Designing a helical minibinder against an aphid GSKIP domain-containing protein

This site on the GSKIP domain-containing protein from Aphididae poses a problem of mixed chemistry. Aromatic and aliphatic side chains run along its helices, beside acidic residues and polar loops. A binder has to cover the nonpolar surface while compensating any polar group that it takes out of water. All structures and changes in binding described here come from computation, not experiment.

Target sequence: MENPLDWYAEAKSVIDSEISLLNHISISSLVVSDGVYLNIETLENQKFCVLLNKQGFRVVAKAFDQDTNTSQFSYETHFALLSNISKSYSRRFNELVAVKLNEVAGSCKDTDN

Starting binder, 63 residues: SRGREIIAFLRDLVGPQLAVIEKRKAERGKPGEQSEALRQQLKRQLKAVEEMGAKLERELAAQ

In silico complex, binder last:
Amino acid sequence: MENPLDWYAEAKSVIDSEISLLNHISISSLVVSDGVYLNIETLENQKFCVLLNKQGFRVVAKAFDQDTNTSQFSYETHFALLSNISKSYSRRFNELVAVKLNEVAGSCKDTDN
Amino acid sequence: SRGREIIAFLRDLVGPQLAVIEKRKAERGKPGEQSEALRQQLKRQLKAVEEMGAKLERELAAQ
């Protein structure tokens, strides 16, 4: 993925999939030629700016719309990133899996009683 | 069916996350304690998804 429009599409997919597990996620006003910045606020009210590029997801500041080069570590997936920076994300992920499995289990029992 | 759609959603939610961690484990030999705990959690969750999917398919086949 070698141009900004491809990164925007990837970022939007992440944003659309995560809205209920975070207080906020959106594309930052910061721009870069080979990636996209994301502003993320966790349910714990912690703010981050994250760079998404070929290296993955990297926290670049603990504030929106900033790159202070806070860390050089990149997570390969948004799940790994979010699970690391937010305990509420992990808890709600686990709740979502459980709720959906229970819903399927209910469907399997619709004809029994 | 709605049940199949939910199972597919869960596979797409859980599976890729486990796959990335498994890839790192293979590359490094062993993950750290935090990575191992997450890996085990995701394995349990994916196993539960697959078992529920199999149960659903058996019930659909028995109609």

At the start, I6, I7, F9, L10 and L13 of the binder's first helix lie along the target helix that runs from F93 to C108. From its second helix, L38 and L42 meet target F79, Q41 and Q45 hydrogen-bond to target N94, and M52 covers target L101, V104 and A105. Each step makes one or more substitutions in the working design, the best binder so far, and is judged against it.

1. Grafting R24→G onto the working design leaves its predicted grip on the target about the same. In the first helix, R24 rests against target E76, whereas glycine makes no lasting contact. That contact appears to be worth little in this setting, and the working design keeps arginine.

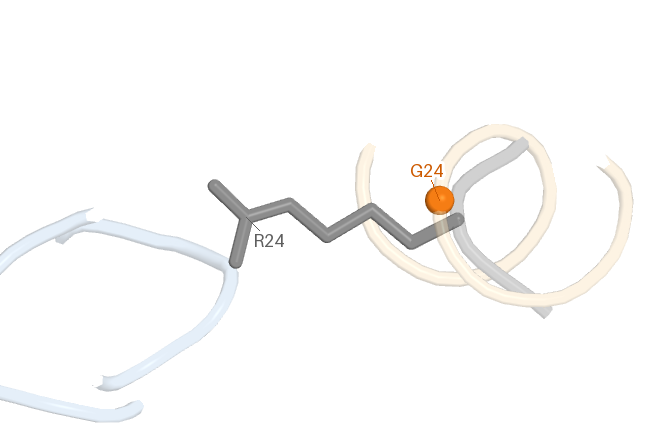
R24→G, with the old side chain gray and the new residue orange; target residues, blue in these close-ups, are too distant to be drawn here. Here and below, any dashes link polar atoms that lie close in one sampled model; the text counts only contacts that most of the models share.

2. Predicted engagement of the target by the M52→F variant is essentially unchanged. Phenylalanine covers the same target residues as methionine: L101, V104 and A105. Elsewhere, binder R24 gains a salt bridge to target E10 and binder R28 a hydrogen bond to the backbone of target K54, without net benefit. Methionine stays.

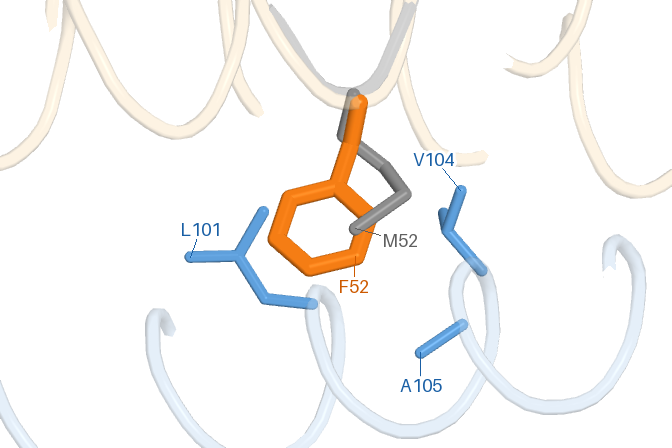
M52→F beside target L101, V104 and A105.

3. The binder bearing L13→Y/G32→S/E59→K is predicted to outperform the working design. Tyrosine keeps leucine's contacts with target F93 and L96 and adds V97. In the binder's loop, serine grazes target E76, where glycine had no steady partner. Lysine, late in the second helix, stays against target C108 and adds hydrogen bonds to the backbone of S107 and C108, which a charged glutamate side chain cannot donate. The credit cannot be divided, and all three substitutions are carried forward.

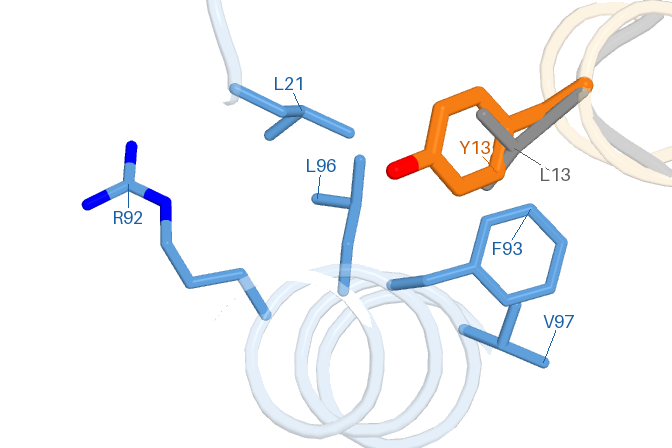
L13→Y among target L21, R92, F93, L96 and V97.

4. Introducing I21→Q improves the working design's modelled grip. Isoleucine in the first helix only brushes target T77, while glutamine lies against it and forms a hydrogen bond. Nearby, binder R24 gains contact with target T77 and a salt bridge to E10, and binder R28 bonds to the backbone of target Q55. An amide probably suits this polar loop better than a hydrocarbon does. Q21 is adopted.

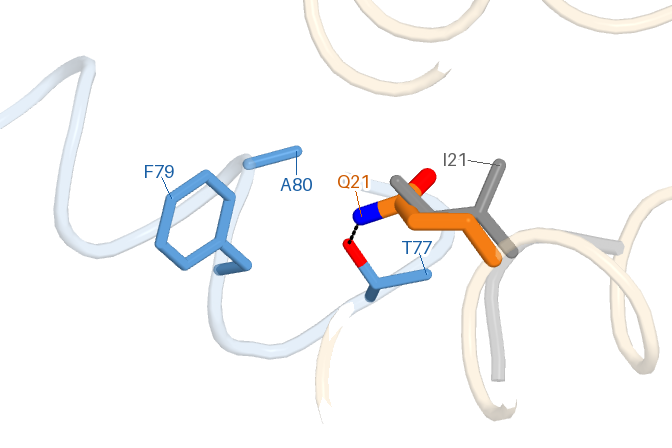
I21→Q beside target T77, F79 and A80.

5. Computed engagement by the Q34→A variant wanes sharply. Glutamine in the second helix makes only glancing contact with target Y75, A80 and N84, and alanine holds none of them. Binder K59 also loses a hydrogen bond to target T111. These modest changes do not explain so large a loss. Q34 is retained.

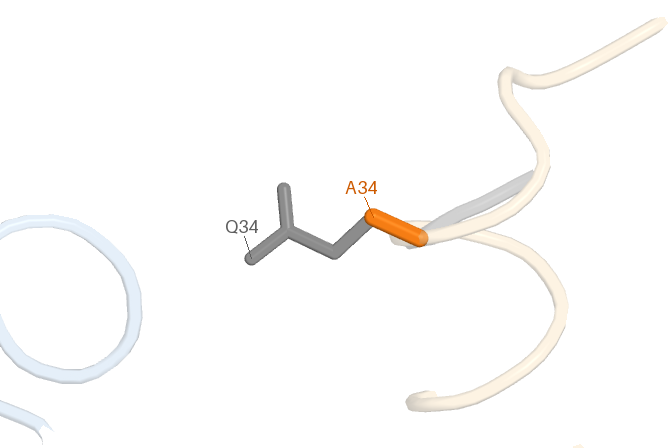
Q34→A, with no target residue near enough to be drawn.

6. The binder bearing R28→G underperforms the working design in the prediction. From the first helix, arginine hydrogen-bonds to the backbone of target K54 and Q55; glycine has no side chain to reach that loop. Binder V20 and R24 also lose contact with target T77, suggesting that the arginine steadies this end of the interface. It stays.

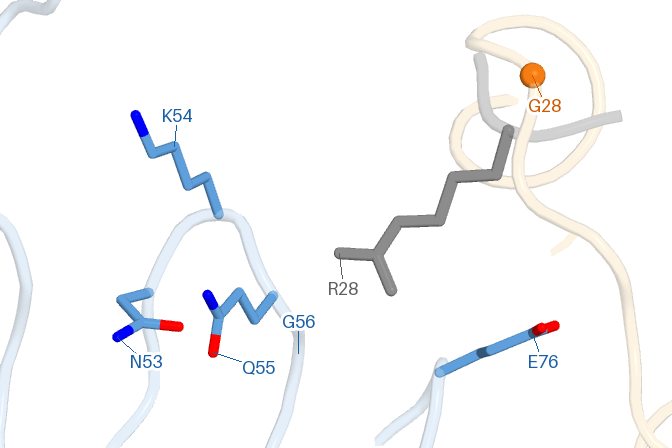
R28→G near target K54, Q55 and E76.

7. Placing M52→L in the working design makes little difference to its expected grip. Leucine meets target L101, V104 and A105, as methionine and phenylalanine do. This patch seems to accept sizeable nonpolar side chains with little regard for shape. M52 remains.

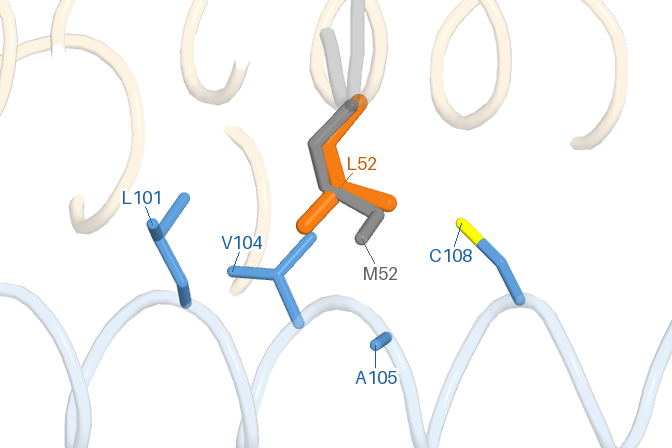
M52→L beside target L101, V104, A105 and C108.

8. Engagement by the R28→S variant is predicted to weaken. Serine gives up arginine's bonds to the backbone of target K54 and Q55 and merely skims E76. Taken with the glycine result, this suggests that polarity alone is insufficient and that the donor needs a long side chain. The substitution is dropped.

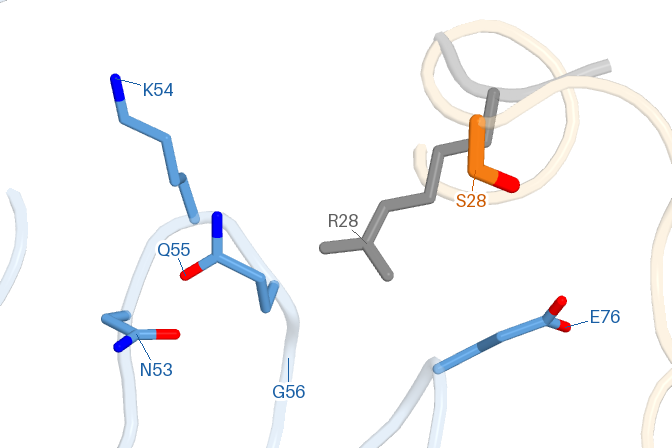
R28→S near target K54, Q55 and E76.

9. The binder bearing Y13→F is predicted to perform like the working design. Phenylalanine preserves tyrosine's contacts with target F93, L96 and V97 and adds target L21, so the hydroxyl appears dispensable. The bond from binder K59 to target T111 disappears here too, at no evident cost. Y13 is kept.

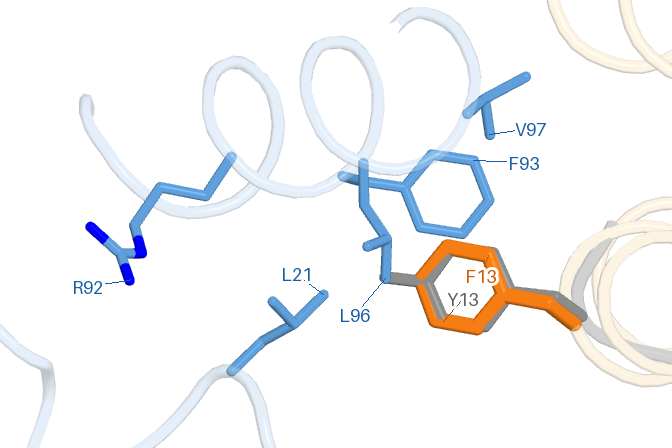
Y13→F among target L21, F93, L96 and V97.

10. Grafting E27→M onto the working design loosens its computed grip. Neither residue at this first-helix position has a steady target partner, so direct contacts offer no explanation. Binder R24 loses a hydrogen bond to the backbone of target E76, and binder K59 its bonds to target C108 and T111, hinting at an indirect effect. Glutamate stays.

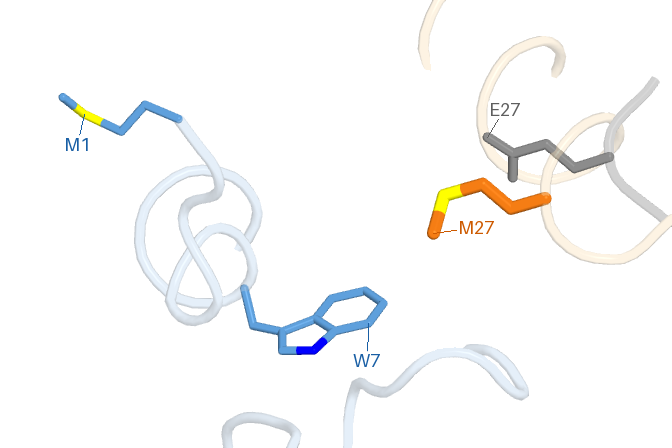
E27→M with target M1 and W7.

11. Modelled engagement by the L56→V variant persists at about the same level. Leucine in the second helix sits against target V104 and C108, which the shorter valine scarcely reaches, and binder K55 also parts from C108. Close packing here seems to contribute little. The working design keeps L56.

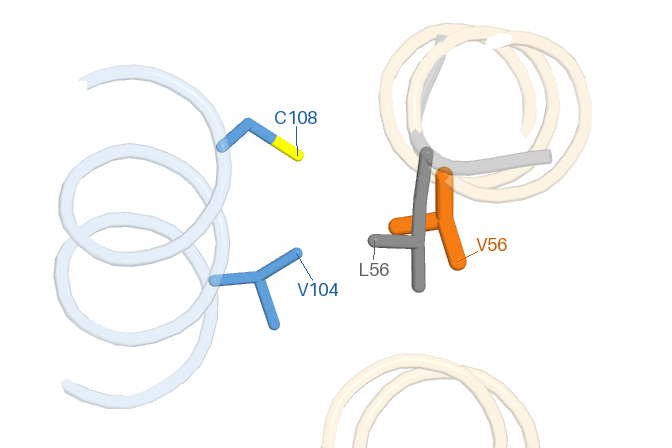
L56→V beside target V104 and C108.

12. The binder bearing A48→P falls far below the working design in predicted binding. Proline makes fuller contact with target L101 than alanine does, but it lies within the second helix and lacks the backbone NH that helical hydrogen bonding requires. Distortion is a plausible cause, since distant contacts change too: binder Q17 loses its hydrogen bond to target H78 and its contact with F93. Alanine is retained.

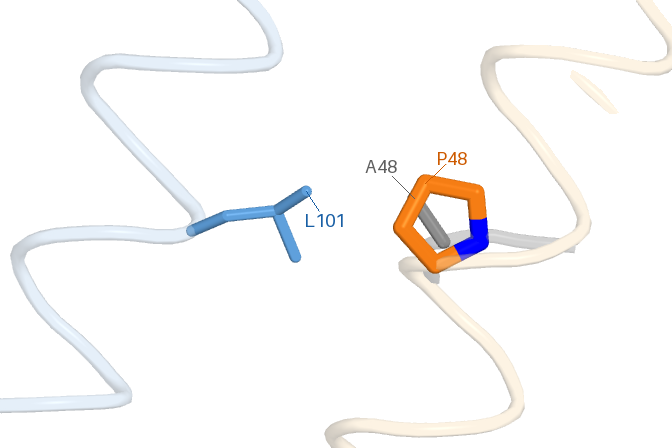
A48→P beside target L101.

13. Introducing Q17→R greatly improves the working design's predicted grip. Glutamine in the first helix hydrogen-bonds to target E18 and H78 while lying against F79 and F93. Arginine keeps the aromatic contacts, forms a salt bridge with target E18 and bonds to the backbone of target S17. Its advantage probably comes from carrying a positive charge past the rings to an acidic partner. The gain comes although binder K59 loses its bonds to target C108 and T111. R17 is carried forward.

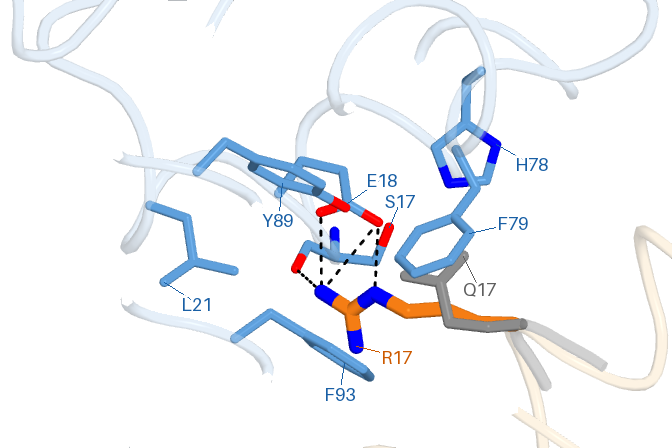
Q17→R among target S17, E18, H78, F79 and F93.

14. Computed engagement by the L42→S variant drops steeply. Leucine in the second helix spans target F79 and F93, whereas serine meets F79 and A80 and no longer reaches F93. The binder shifts, its I7 leaving target V104 and its L10 leaving target K100 and L101. Nonpolar bulk here likely helps to seat the whole binder, and L42 stays.

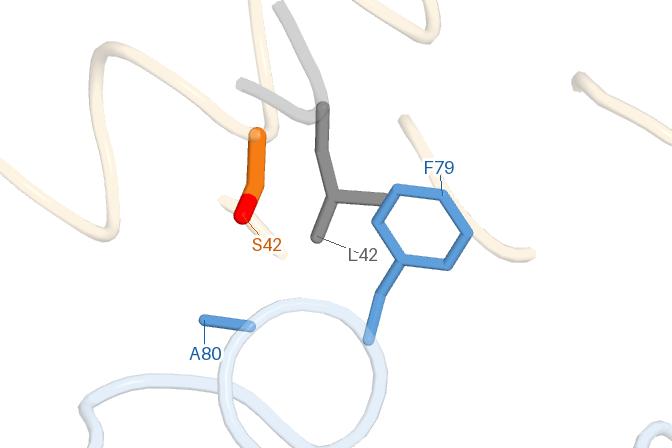
L42→S beside target F79 and A80.

15. The binder bearing R28→G/Q34→P/V49→I is expected to underperform the working design. Glycine forfeits the backbone bonds to target K54 and Q55, and proline loses the hydrogen bond that Q34 now makes to the backbone of target A80. Isoleucine, in the second helix, meets target L101 more fully than valine. The loss agrees with earlier steps at positions 28 and 34 but cannot be assigned to one substitution. None is kept.

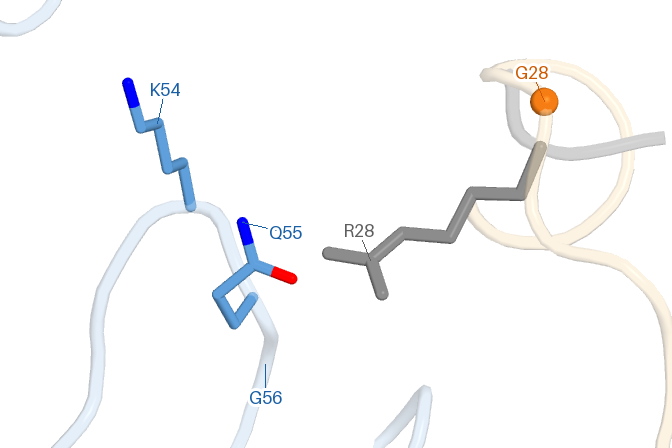
R28→G near target K54, Q55 and G56.

16. Grafting R17→V/Q34→M/L56→Y onto the working design severely loosens its modelled grip. Valine retains only target F79, losing S17, E18 and F93. Methionine lies against target Y75, A80 and N84 but lacks glutamine's hydrogen bond. Tyrosine adds target S107 to leucine's contacts. The lost polar interactions are a likely cause, though this step cannot separate the effects. The set is discarded.

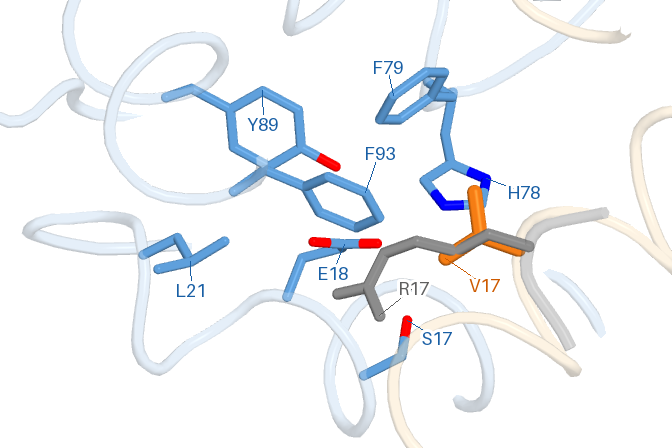
R17→V among target S17, E18, F79 and F93.

17. Predicted engagement by the variant with L56→Y alone is about unchanged. Tyrosine again keeps target V104 and C108 and adds S107, without benefit. This points to R17→V, Q34→M or both as the source of the preceding loss. Leucine remains.

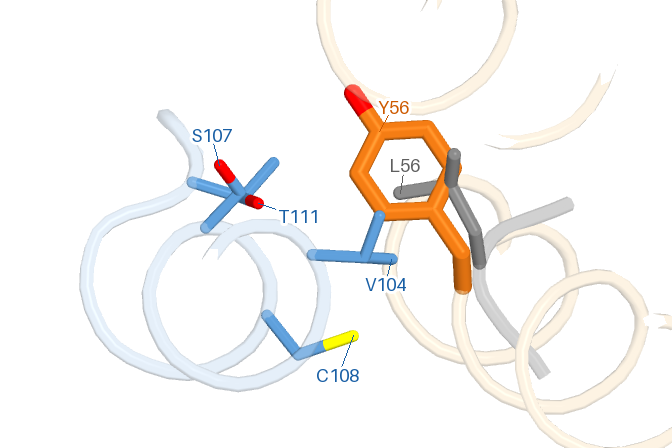
L56→Y beside target V104, S107, C108 and T111.

18. The binder bearing L38→W is predicted to perform far worse than the working design. Leucine in the second helix fits against target F79, A80 and S83, while tryptophan keeps only F79. Binder V20, Q21 and R24 also lose interactions with target T77. The indole is probably too large for this space and disturbs its neighbours. L38 is retained.

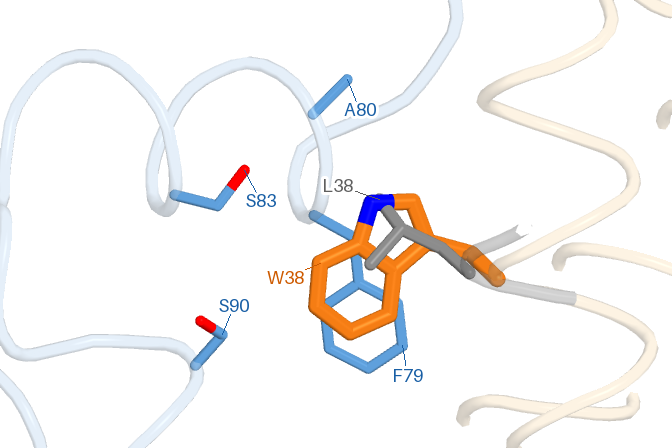
L38→W beside target F79, A80, S83 and S90.

The best design overall carries L13→Y/Q17→R/I21→Q/G32→S/E59→K. It is predicted to bind far better than the start, with a confidently modelled interface.

Final binder: SRGREIIAFLRDYVGPRLAVQEKRKAERGKPSEQSEALRQQLKRQLKAVEEMGAKLERKLAAQ

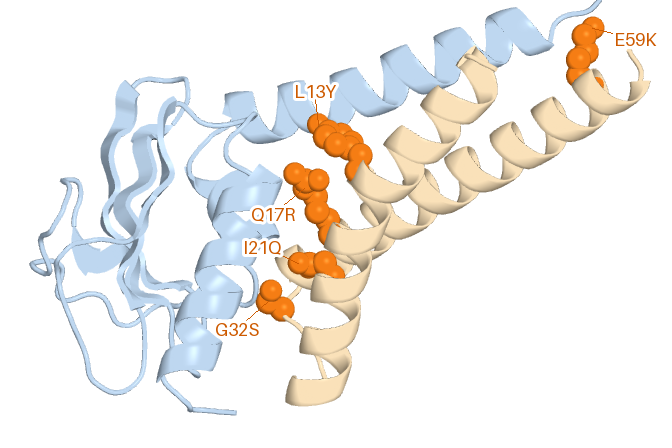
The final complex, with the target pale blue, the binder pale orange and side chains that differ from the start as orange spheres.

The predictions favor a closely fitted nonpolar centre over target F79 and F93. Leucine serves at binder positions 38 and 42, where tryptophan and serine, respectively, are very costly. Around this centre they favor long polar side chains: arginine at 17 for target E18, glutamine at 21 for target T77, arginine at 28 for the backbone of target K54 and Q55, and glutamine at 34 near target A80. Binder Y13, S32 and K59 are supported only as a group, with phenylalanine serving about as well at 13.

Toward target V104 and C108 the predictions are more permissive, accepting methionine, leucine or phenylalanine at binder position 52 and leucine, valine or tyrosine at 56. They disfavor shortening the binder's side chains at 28 or 34, placing proline within the helix at 48, and exchanging E27 for methionine, even though that residue has no steady contact with the target.